The target is a bacterial HTH cro/C1-type domain-containing protein.

Target sequence: MKNLRLKAARARCDLSQQALADRVGVTRQTISAIEKGDYNPTINLCLAICHALNVTLNDLFWDEQEN

Starting antibody Fv, numbered sequentially along each chain: VH: QVQLVQSGAEVKKPGSSVKVSCKASGGTLSNYAIHWVRQAPGQGLEWMGIIAVDYGDTYYNQRFKGRVTITADESTSTAYMELSSLRSEDTAVYYCARDPGGGSRSTPLGVWGQGTLVTVSS VL: DIVMTQTPLSLSVTPGQPASISCRSSQSLVDDDGDTGLHWYLQKPGQSPQLLIYEASNRFSGVPDRFSGSGSGTDFTLKISRVEAEDVGVYYCMQDHTLQPTFGQGTKLEIK

Co-folded model of the target and the binder:
Amino acid sequence: MKNLRLKAARARCDLSQQALADRVGVTRQTISAIEKGDYNPTINLCLAICHALNVTLNDLFWDEQEN
Amino acid sequence: QVQLVQSGAEVKKPGSSVKVSCKASGGTLSNYAIHWVRQAPGQGLEWMGIIAVDYGDTYYNQRFKGRVTITADESTSTAYMELSSLRSEDTAVYYCARDPGGGSRSTPLGVWGQGTLVTVSS
Amino acid sequence: DIVMTQTPLSLSVTPGQPASISCRSSQSLVDDDGDTGLHWYLQKPGQSPQLLIYEASNRFSGVPDRFSGSGSGTDFTLKISRVEAEDVGVYYCMQDHTLQPTFGQGTKLEIK
């Protein structure tokens, strides 16, 4: 499932996928795969993304995962 | 000026495993991703997988079906690739390559190791 | 998987003459931000691959300006304006648009 909240939060910060990847220390493809739902990141990577975007884990990665 | 220095050539029997190391010299692997790419004799390049060094996040080419494991040790600036259940068709030169994950604009696979020949024969 | 198709697979060039190598992808390599995940590498005989061009058209540091890249979407071209003896080797295009990069088959450049 696509992570539209991550995409929106990144866009709100005026960051390309590459720019976010550079700040976090991963490849652009990693950010793209997370946004597309093709990769489930480690908790430490999730935290790094949240810090770079000044949001919380709940804002991006929690919610509606009760299935 | 960073160089990626890989471990030496190996000769392995079918069914065994090999672990190739890739050490950053003159720099660090922190804030980078490391790719592994192989090249069978006389053939092209085949991507094997990637690790985000700081986080341990990995992604693998599905063609290897869990036979490949990539790890990194930040304290020694060394990444490793282990290939298990070796077959004769795994005979290849194995390369590591660095992908900047932070700082400057992306230069994917801009720094390559010298390659490690792995020969699988009975 | 995104399939990368290079043409020609082999090229023999007189020194000083231009060379052109084509790369075609099975789907667009342009991401949502407008960046293109297409890169060119040269593997000289007996050496590791080296990056030449990233994101379709940007020369990597230290790469001579006789190398240029162009194209967008699915069709890309690497050009060498004046081939020199040191340019011999195998040229690869590579896409990293997805989390599983793929390479073209390679184009062997030889001097006549």

All structures and binding effects described here are computed predictions, not measurements.

## Heavy-chain Y55F and D57K

What happens when CDR-H2 takes both Y55F and D57K? The mutant ranks far worse than the starting design. Heavy-chain Tyr55 hydrogen-bonds to the target's Val24 backbone and rests against Val24, Val26, Asn44, Leu45 and Ala48, while heavy-chain Asp57 hydrogen-bonds to target Tyr39 and Thr42. Phenylalanine lacks the hydroxyl and lysine reverses the charge, so both sets of bonds are probably disrupted. The mutant has no reliable pose, however, and neither mutation can be blamed alone.

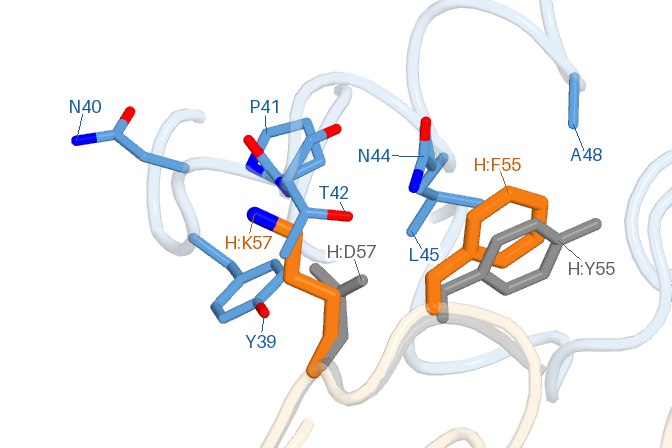
Heavy-chain Y55F and D57K are overlaid on the earlier pose, with old side chains gray, new ones orange, and target residues, including Tyr39, Thr42 and Leu45, blue. Here and below, any dashes link polar atoms that lie close in one sampled model; the text goes by what most predictions agree on, which may be fewer bonds.

## Light-chain H97Y

How does H97Y in CDR-L3 fare? Predicted affinity is essentially unchanged. Histidine grazes target Arg28, Gln29 and Lys36, and tyrosine grazes just Arg28 and Lys36. The larger ring finds no firm contact, and the starting design stays.

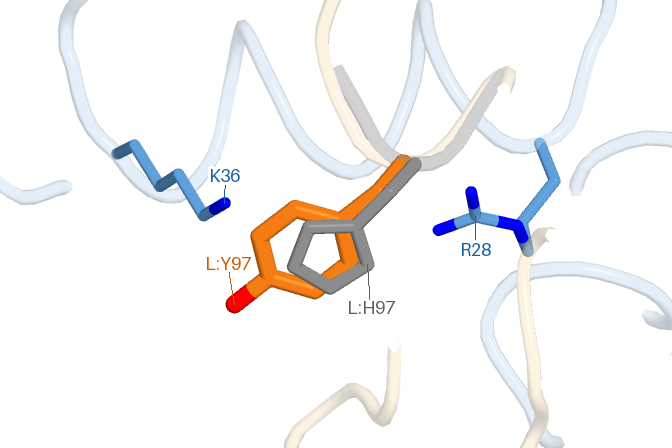
Light-chain H97Y is shown with target Arg28 and Lys36.

## Heavy-chain A33L

What does A33L do in CDR-H1? It leaves the ranking about level and is not kept. Alanine only brushes target Thr27, whereas leucine settles against Val26 and Thr27. Elsewhere, light-chain Asp33 loses its salt bridge to target Arg10, so the gain and the loss may cancel.

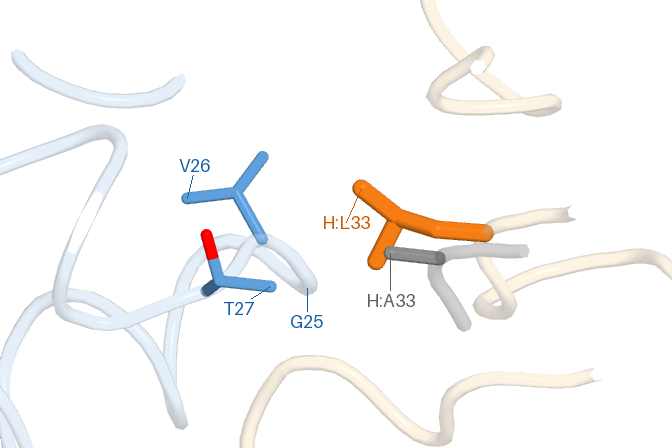
Heavy-chain A33L appears beside target Gly25, Val26 and Thr27.

## Heavy-chain G102K

What follows from adding a positive charge to CDR-H3 with G102K? The mutant ranks about the same, so glycine stays. Glycine lies at the edge of target Asp22, and lysine skims Asp22 and Arg23 without forming a salt bridge. A new hydrogen bond from the light-chain His97 backbone to target Arg28 brings no evident benefit.

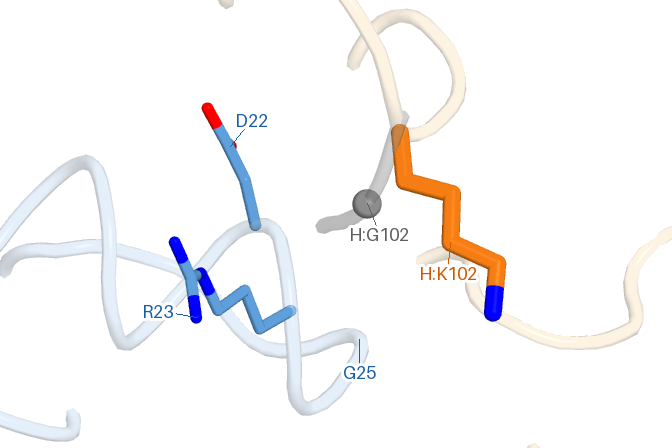
Heavy-chain G102K is drawn with target Asp22, Arg23 and Gly25.

## Heavy-chain G101E

And a negative charge one position earlier, with G101E? Predicted affinity holds steady, and the mutation is set aside. Glycine lightly touches target Ala21, Asp22, Gly25 and Val26, while glutamate makes no lasting contact. Its charged side chain may simply face the solvent.

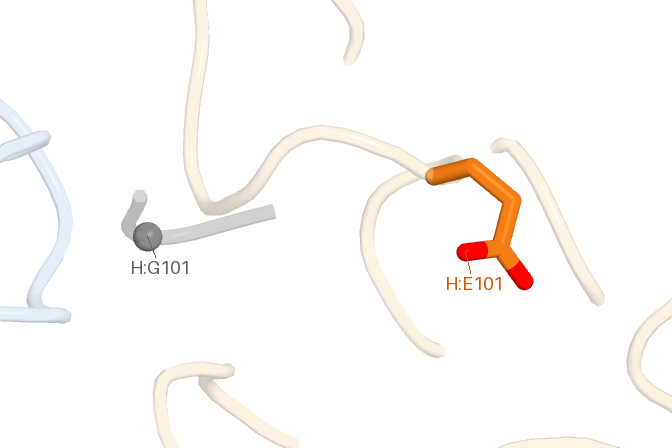
Heavy-chain G101E is shown with the old binder overlaid on the new pose and no target residue close enough to draw.

## Heavy-chain G101L

How does the same position respond to G101L? Predicted affinity decreases relative to the starting design. The mutant cannot be placed with confidence, so the fate of glycine's light contacts is unclear. Since glutamate is tolerated, losing glycine is unlikely to be the whole cause; leucine's branched, hydrophobic side chain may suit the loop poorly.

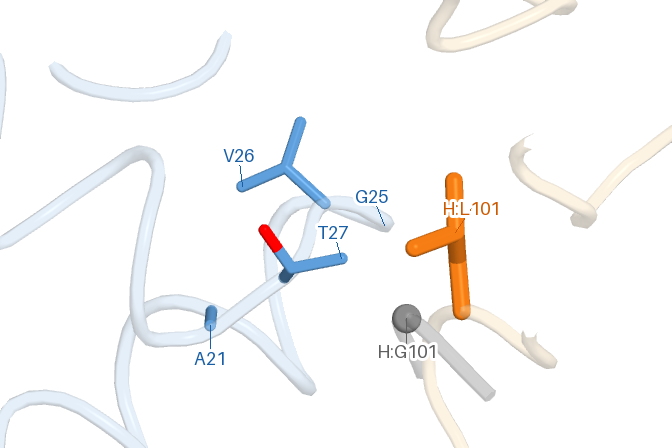
Heavy-chain G101L appears with target Ala21, Gly25, Val26 and Thr27.

## Heavy-chain D99S and light-chain D33L

What is the effect of combining heavy-chain D99S with light-chain D33L? The pair ranks worse and is dropped. Heavy-chain Asp99, in CDR-H3, rests on target Thr27. Light-chain Asp33, in CDR-L1, forms a salt bridge with target Arg10, touches Ser16 and hydrogen-bonds to the Gln17 backbone. Leucine can make neither polar interaction, and serine has less reach than aspartate. Either change could matter, and there is no dependable pose to consult.

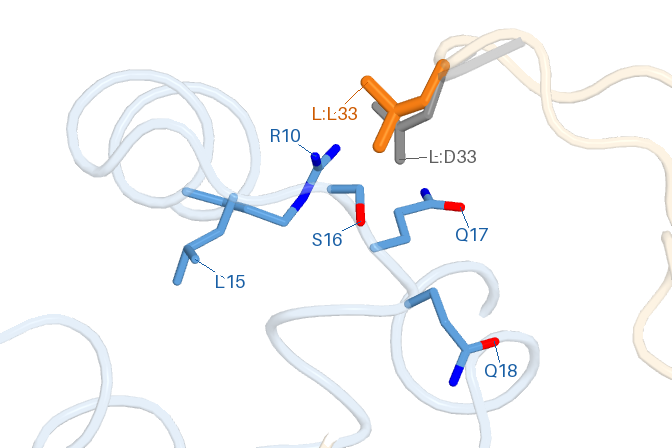
Light-chain D33L is overlaid on the earlier pose near target Arg10, Ser16 and Gln17.

## Heavy-chain G103K

Does G103K in CDR-H3 alter predicted affinity? It makes no appreciable difference, and the starting design remains the best design so far. Glycine and lysine both make only glancing contact with target Asp22. Placing opposite charges near each other does not guarantee a salt bridge.

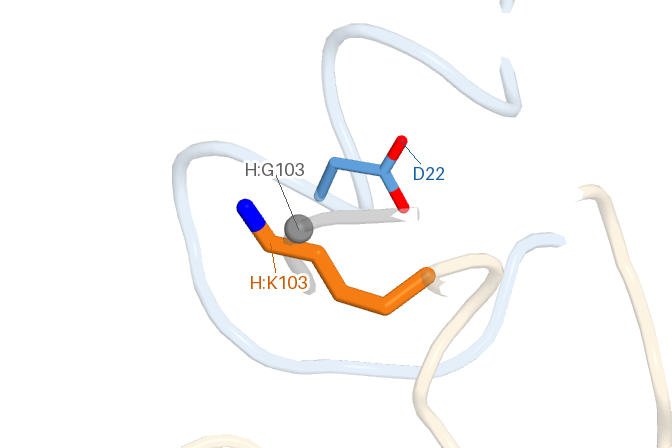
Heavy-chain G103K is shown near target Asp22, with the old binder overlaid on the new pose.

## Heavy-chain N31G

What comes of removing a CDR-H1 side chain with N31G? Predicted affinity increases, and this mutant becomes the best design so far. Asparagine and glycine each just brush target Gly25, so the contacts do not explain the gain. Glycine permits backbone angles that other residues disfavor, which might let the loop sit more comfortably.

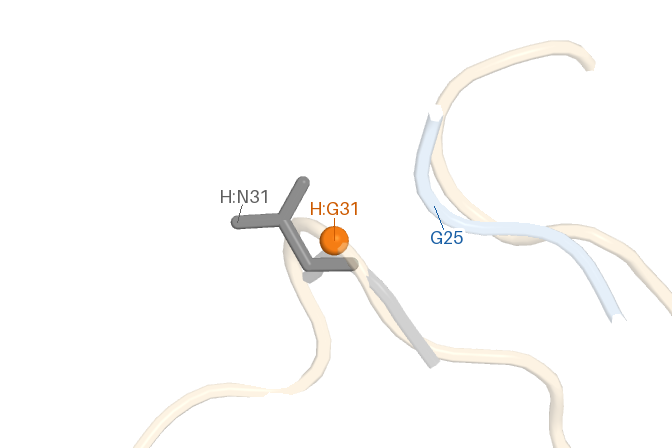
Heavy-chain N31G is drawn beside target Gly25.

## Light-chain H97L

With heavy-chain N31G in place, how does light-chain H97L compare? It ranks better and is carried forward too. Histidine only skims target Arg28 and Gln29, whereas leucine's backbone hydrogen-bonds to Arg28. In CDR-L1, light-chain Asp32 now lies against target Gln17 and hydrogen-bonds to it, although it also approaches the like-charged Glu35. None of these contacts uses the leucine side chain, which suggests that it helps indirectly, by positioning the light-chain loops.

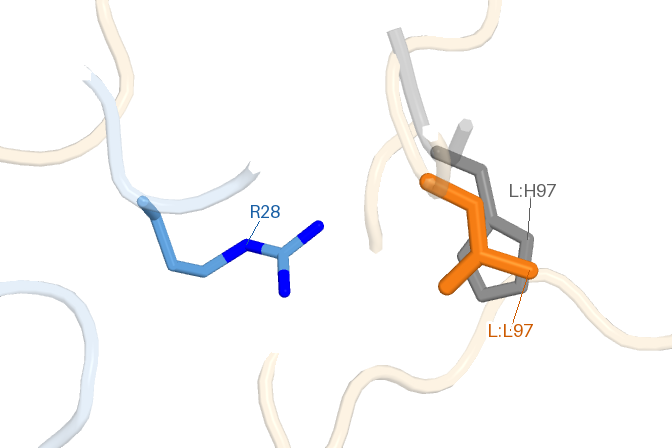
Light-chain H97L is shown with target Arg28.

## Light-chain D33L and L99S

What happens when D33L in CDR-L1 is paired with L99S in CDR-L3? Predicted affinity decreases sharply, and neither is kept. In the best design so far, light-chain Asp33 hydrogen-bonds to the backbone of target Gln17 and Gln18; leucine merely rests on Leu15 and Ser16. Light-chain Leu99 covers target Gln29, Ala33 and Tyr39; serine retains only Ala33 and adds a hydrogen bond to Asp38.

The pose also shifts. The salt bridge to target Arg28 passes from light-chain Asp31 to light-chain Asp96, and light-chain Asp32 loses its bond to target Gln17. The new contacts apparently fail to replace the old ones, though each mutation's share is unknown.

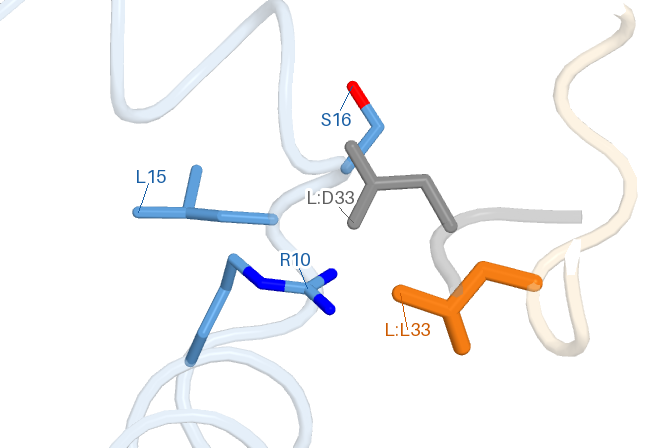
Light-chain D33L appears with target Arg10, Leu15 and Ser16, with the old binder overlaid on the new pose.

## Light-chain L97Q

How does the polar substitution L97Q fare in CDR-L3? The mutant ranks far worse, so leucine stays. Glutamine hydrogen-bonds to target Arg28 through its side chain, but leucine's backbone bond is gone, as are the contacts between light-chain Asp32 and target Gln17. The new bond seems to come at the cost of the surrounding loop arrangement.

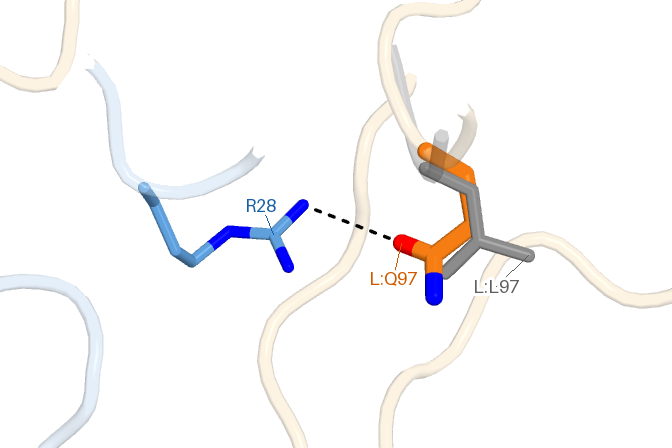
Light-chain L97Q is drawn next to target Arg28.

## Heavy-chain D54N

What does neutralizing a CDR-H2 charge with D54N do? The ranking hardly moves, and aspartate is retained. Neither residue has a stable contact with the target, which probably explains the tolerance. The light-chain Asp96 backbone loses a hydrogen bond to target Arg28 at no apparent cost.

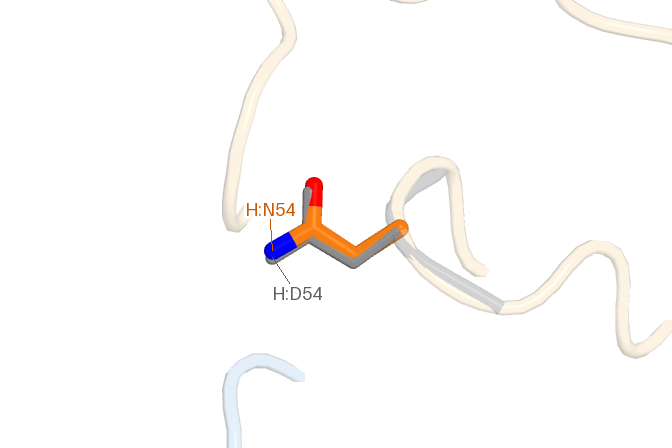
Heavy-chain D54N is shown with no target residue near enough to draw.

## Heavy-chain Y55T and light-chain D96E

Where does a mutant with heavy-chain Y55T and light-chain D96E rank? It ranks far worse than the best design so far. Threonine still touches target Asn44 and Leu45, and its backbone bonds to Thr42 and Asn44, but it gives up tyrosine's contacts with Val24, Val26 and Ala48. In CDR-L3, glutamate keeps its packing and backbone bond to target Gln29, but loses aspartate's side-chain bond to Gln29 and backbone bond to Arg28. An uncovered hydrophobic patch and an overlong acid are both plausible causes, and this mutant cannot separate them.

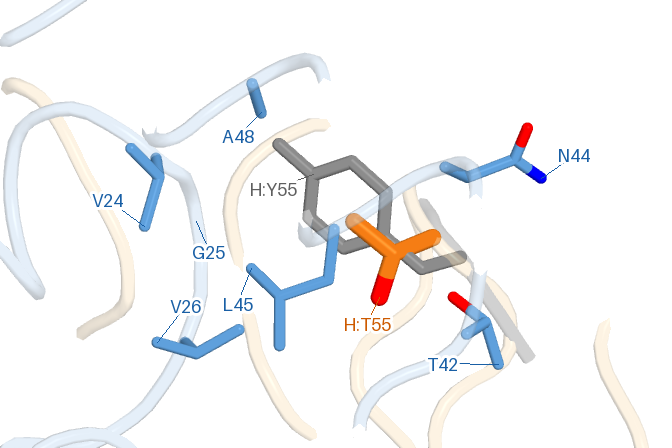
Heavy-chain Y55T appears among target Val24, Val26, Thr42, Asn44, Leu45 and Ala48.

## Light-chain L97M

What about exchanging one hydrophobic residue for another with L97M? Predicted affinity decreases, and leucine is retained. Methionine preserves the backbone hydrogen bond to target Arg28, yet light-chain Asp32 again loses its hold on target Gln17. The Arg28 bond therefore seems insufficient by itself, and leucine's branched shape may support CDR-L1 in a way that flexible methionine does not.

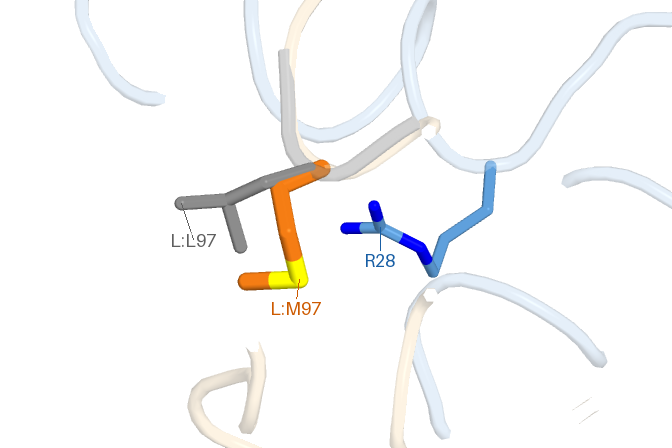
Light-chain L97M is shown beside target Arg28.

## Heavy-chain A33S and P100G

How do A33S in CDR-H1 and P100G in CDR-H3 perform together? Predicted affinity increases, and both join the best design so far. Serine brushes target Val26 as well as the Thr27 that alanine grazes, while neither proline nor glycine contacts the target steadily. The light-chain Asp96 backbone loses its bond to target Arg28. These changes do not account for the gain. A freer CDR-H3 backbone or the added hydroxyl might contribute, but neither mutation is tested alone.

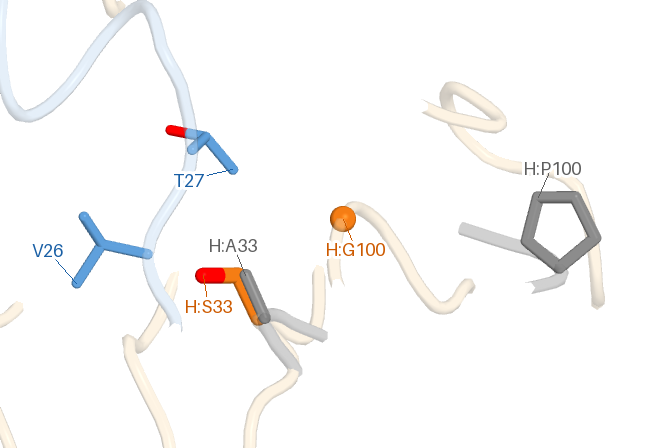
Heavy-chain A33S and P100G are drawn with target Val26 and Thr27.

## Light-chain L97Q with the altered heavy chain

What does L97Q do in this new background? It ranks worse and is again left out. This time glutamine keeps the backbone bond to target Arg28 and adds a side-chain bond, while light-chain Asp32 and Asp33 gain salt bridges to target Lys7 and Arg10, respectively. However, light-chain Asp32 leaves target Gln17, and light-chain Asp31 no longer lies snugly against target Arg28. Those close contacts appear to be worth more than the added charge pairs.

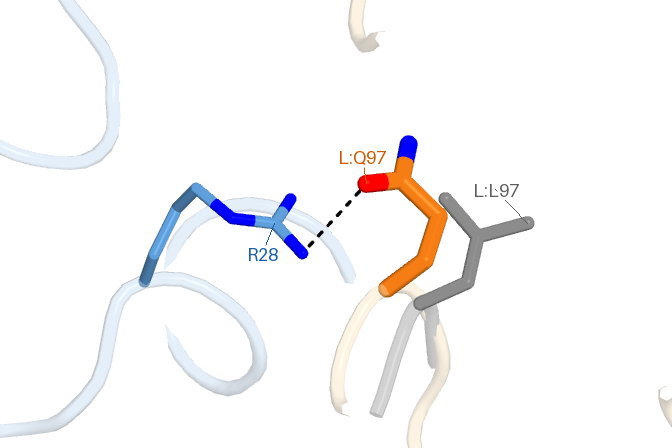
Light-chain L97Q appears alongside target Arg28.

## Light-chain D33F

What is the result of placing an aromatic ring in CDR-L1 with D33F? Predicted affinity decreases steeply, so aspartate stays. Phenylalanine lies against target Asp14, Leu15 and Ser16 but cannot reproduce aspartate's hydrogen bonds to the Gln17 and Gln18 backbone. Light-chain Asp31 also loses its salt bridge to target Arg28, and light-chain Asp32 trades its bond to target Gln17 for a salt bridge to Lys7. This single mutation suggests that light-chain Asp33 anchors the whole loop.

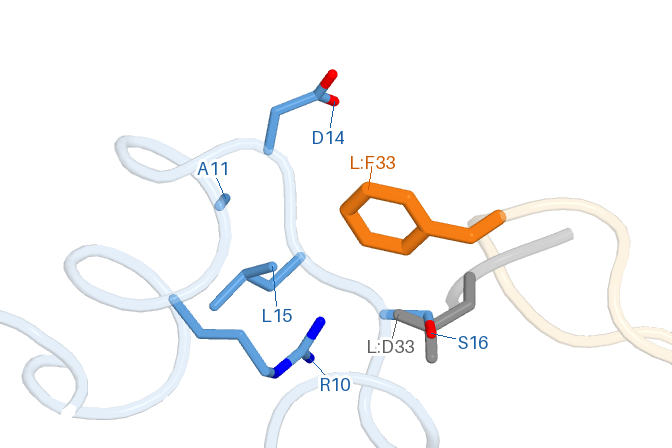
Light-chain D33F is shown near target Asp14, Leu15 and Ser16, with the old binder overlaid on the new pose.

## The best design and what the target favors

The best design overall carries heavy-chain N31G, A33S and P100G with light-chain H97L. It ranks far better than the start, and its interface is predicted with confidence.

Final sequence: VH: QVQLVQSGAEVKKPGSSVKVSCKASGGTLSGYSIHWVRQAPGQGLEWMGIIAVDYGDTYYNQRFKGRVTITADESTSTAYMELSSLRSEDTAVYYCARDGGGGSRSTPLGVWGQGTLVTVSS VL: DIVMTQTPLSLSVTPGQPASISCRSSQSLVDDDGDTGLHWYLQKPGQSPQLLIYEASNRFSGVPDRFSGSGSGTDFTLKISRVEAEDVGVYYCMQDLTLQPTFGQGTKLEIK

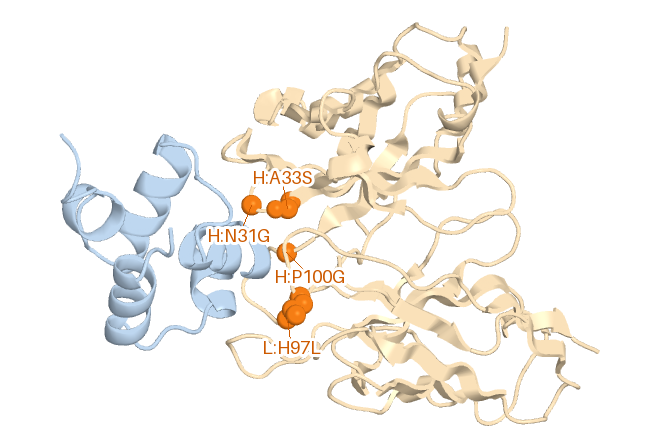
The final complex is shown with the target pale blue, the binder pale orange, and side chains that differ from the start as orange spheres.

On the light chain, the predictions favor three aspartates in CDR-L1: Asp31 pairs with target Arg28, Asp32 bonds to target Gln17, and Asp33 bonds to the backbone of target Gln17 and Gln18. In CDR-L3, they favor leucine at position 97 over histidine, glutamine or methionine. The favored design also keeps the short acid Asp96 against target Gln29, and hydrophobic light-chain Leu99 across target Gln29, Thr30, Ala33 and Tyr39.

On the heavy chain, it keeps aromatic Tyr55 over the target's Val24, Val26, Leu45 and Ala48 patch. Heavy-chain Asp57 supplies hydrogen bonds to target Tyr39 and Thr42, and heavy-chain Asp99 rests on target Thr27. These three binder residues, like light-chain Asp96 and Leu99, are changed only in double mutants, so their individual importance is inferred. Around them, the predictions favor small heavy-chain residues: Gly31, and Ser33 together with Gly100.

The predictions disfavor bulky hydrophobic residues at light-chain position 33 and leucine at heavy-chain position 101, and they give no reward for the charges tried at heavy-chain positions 101 to 103. They also argue against accepting extra salt bridges or hydrogen bonds when the price is CDR-L1's contact with target Gln17 and Arg28.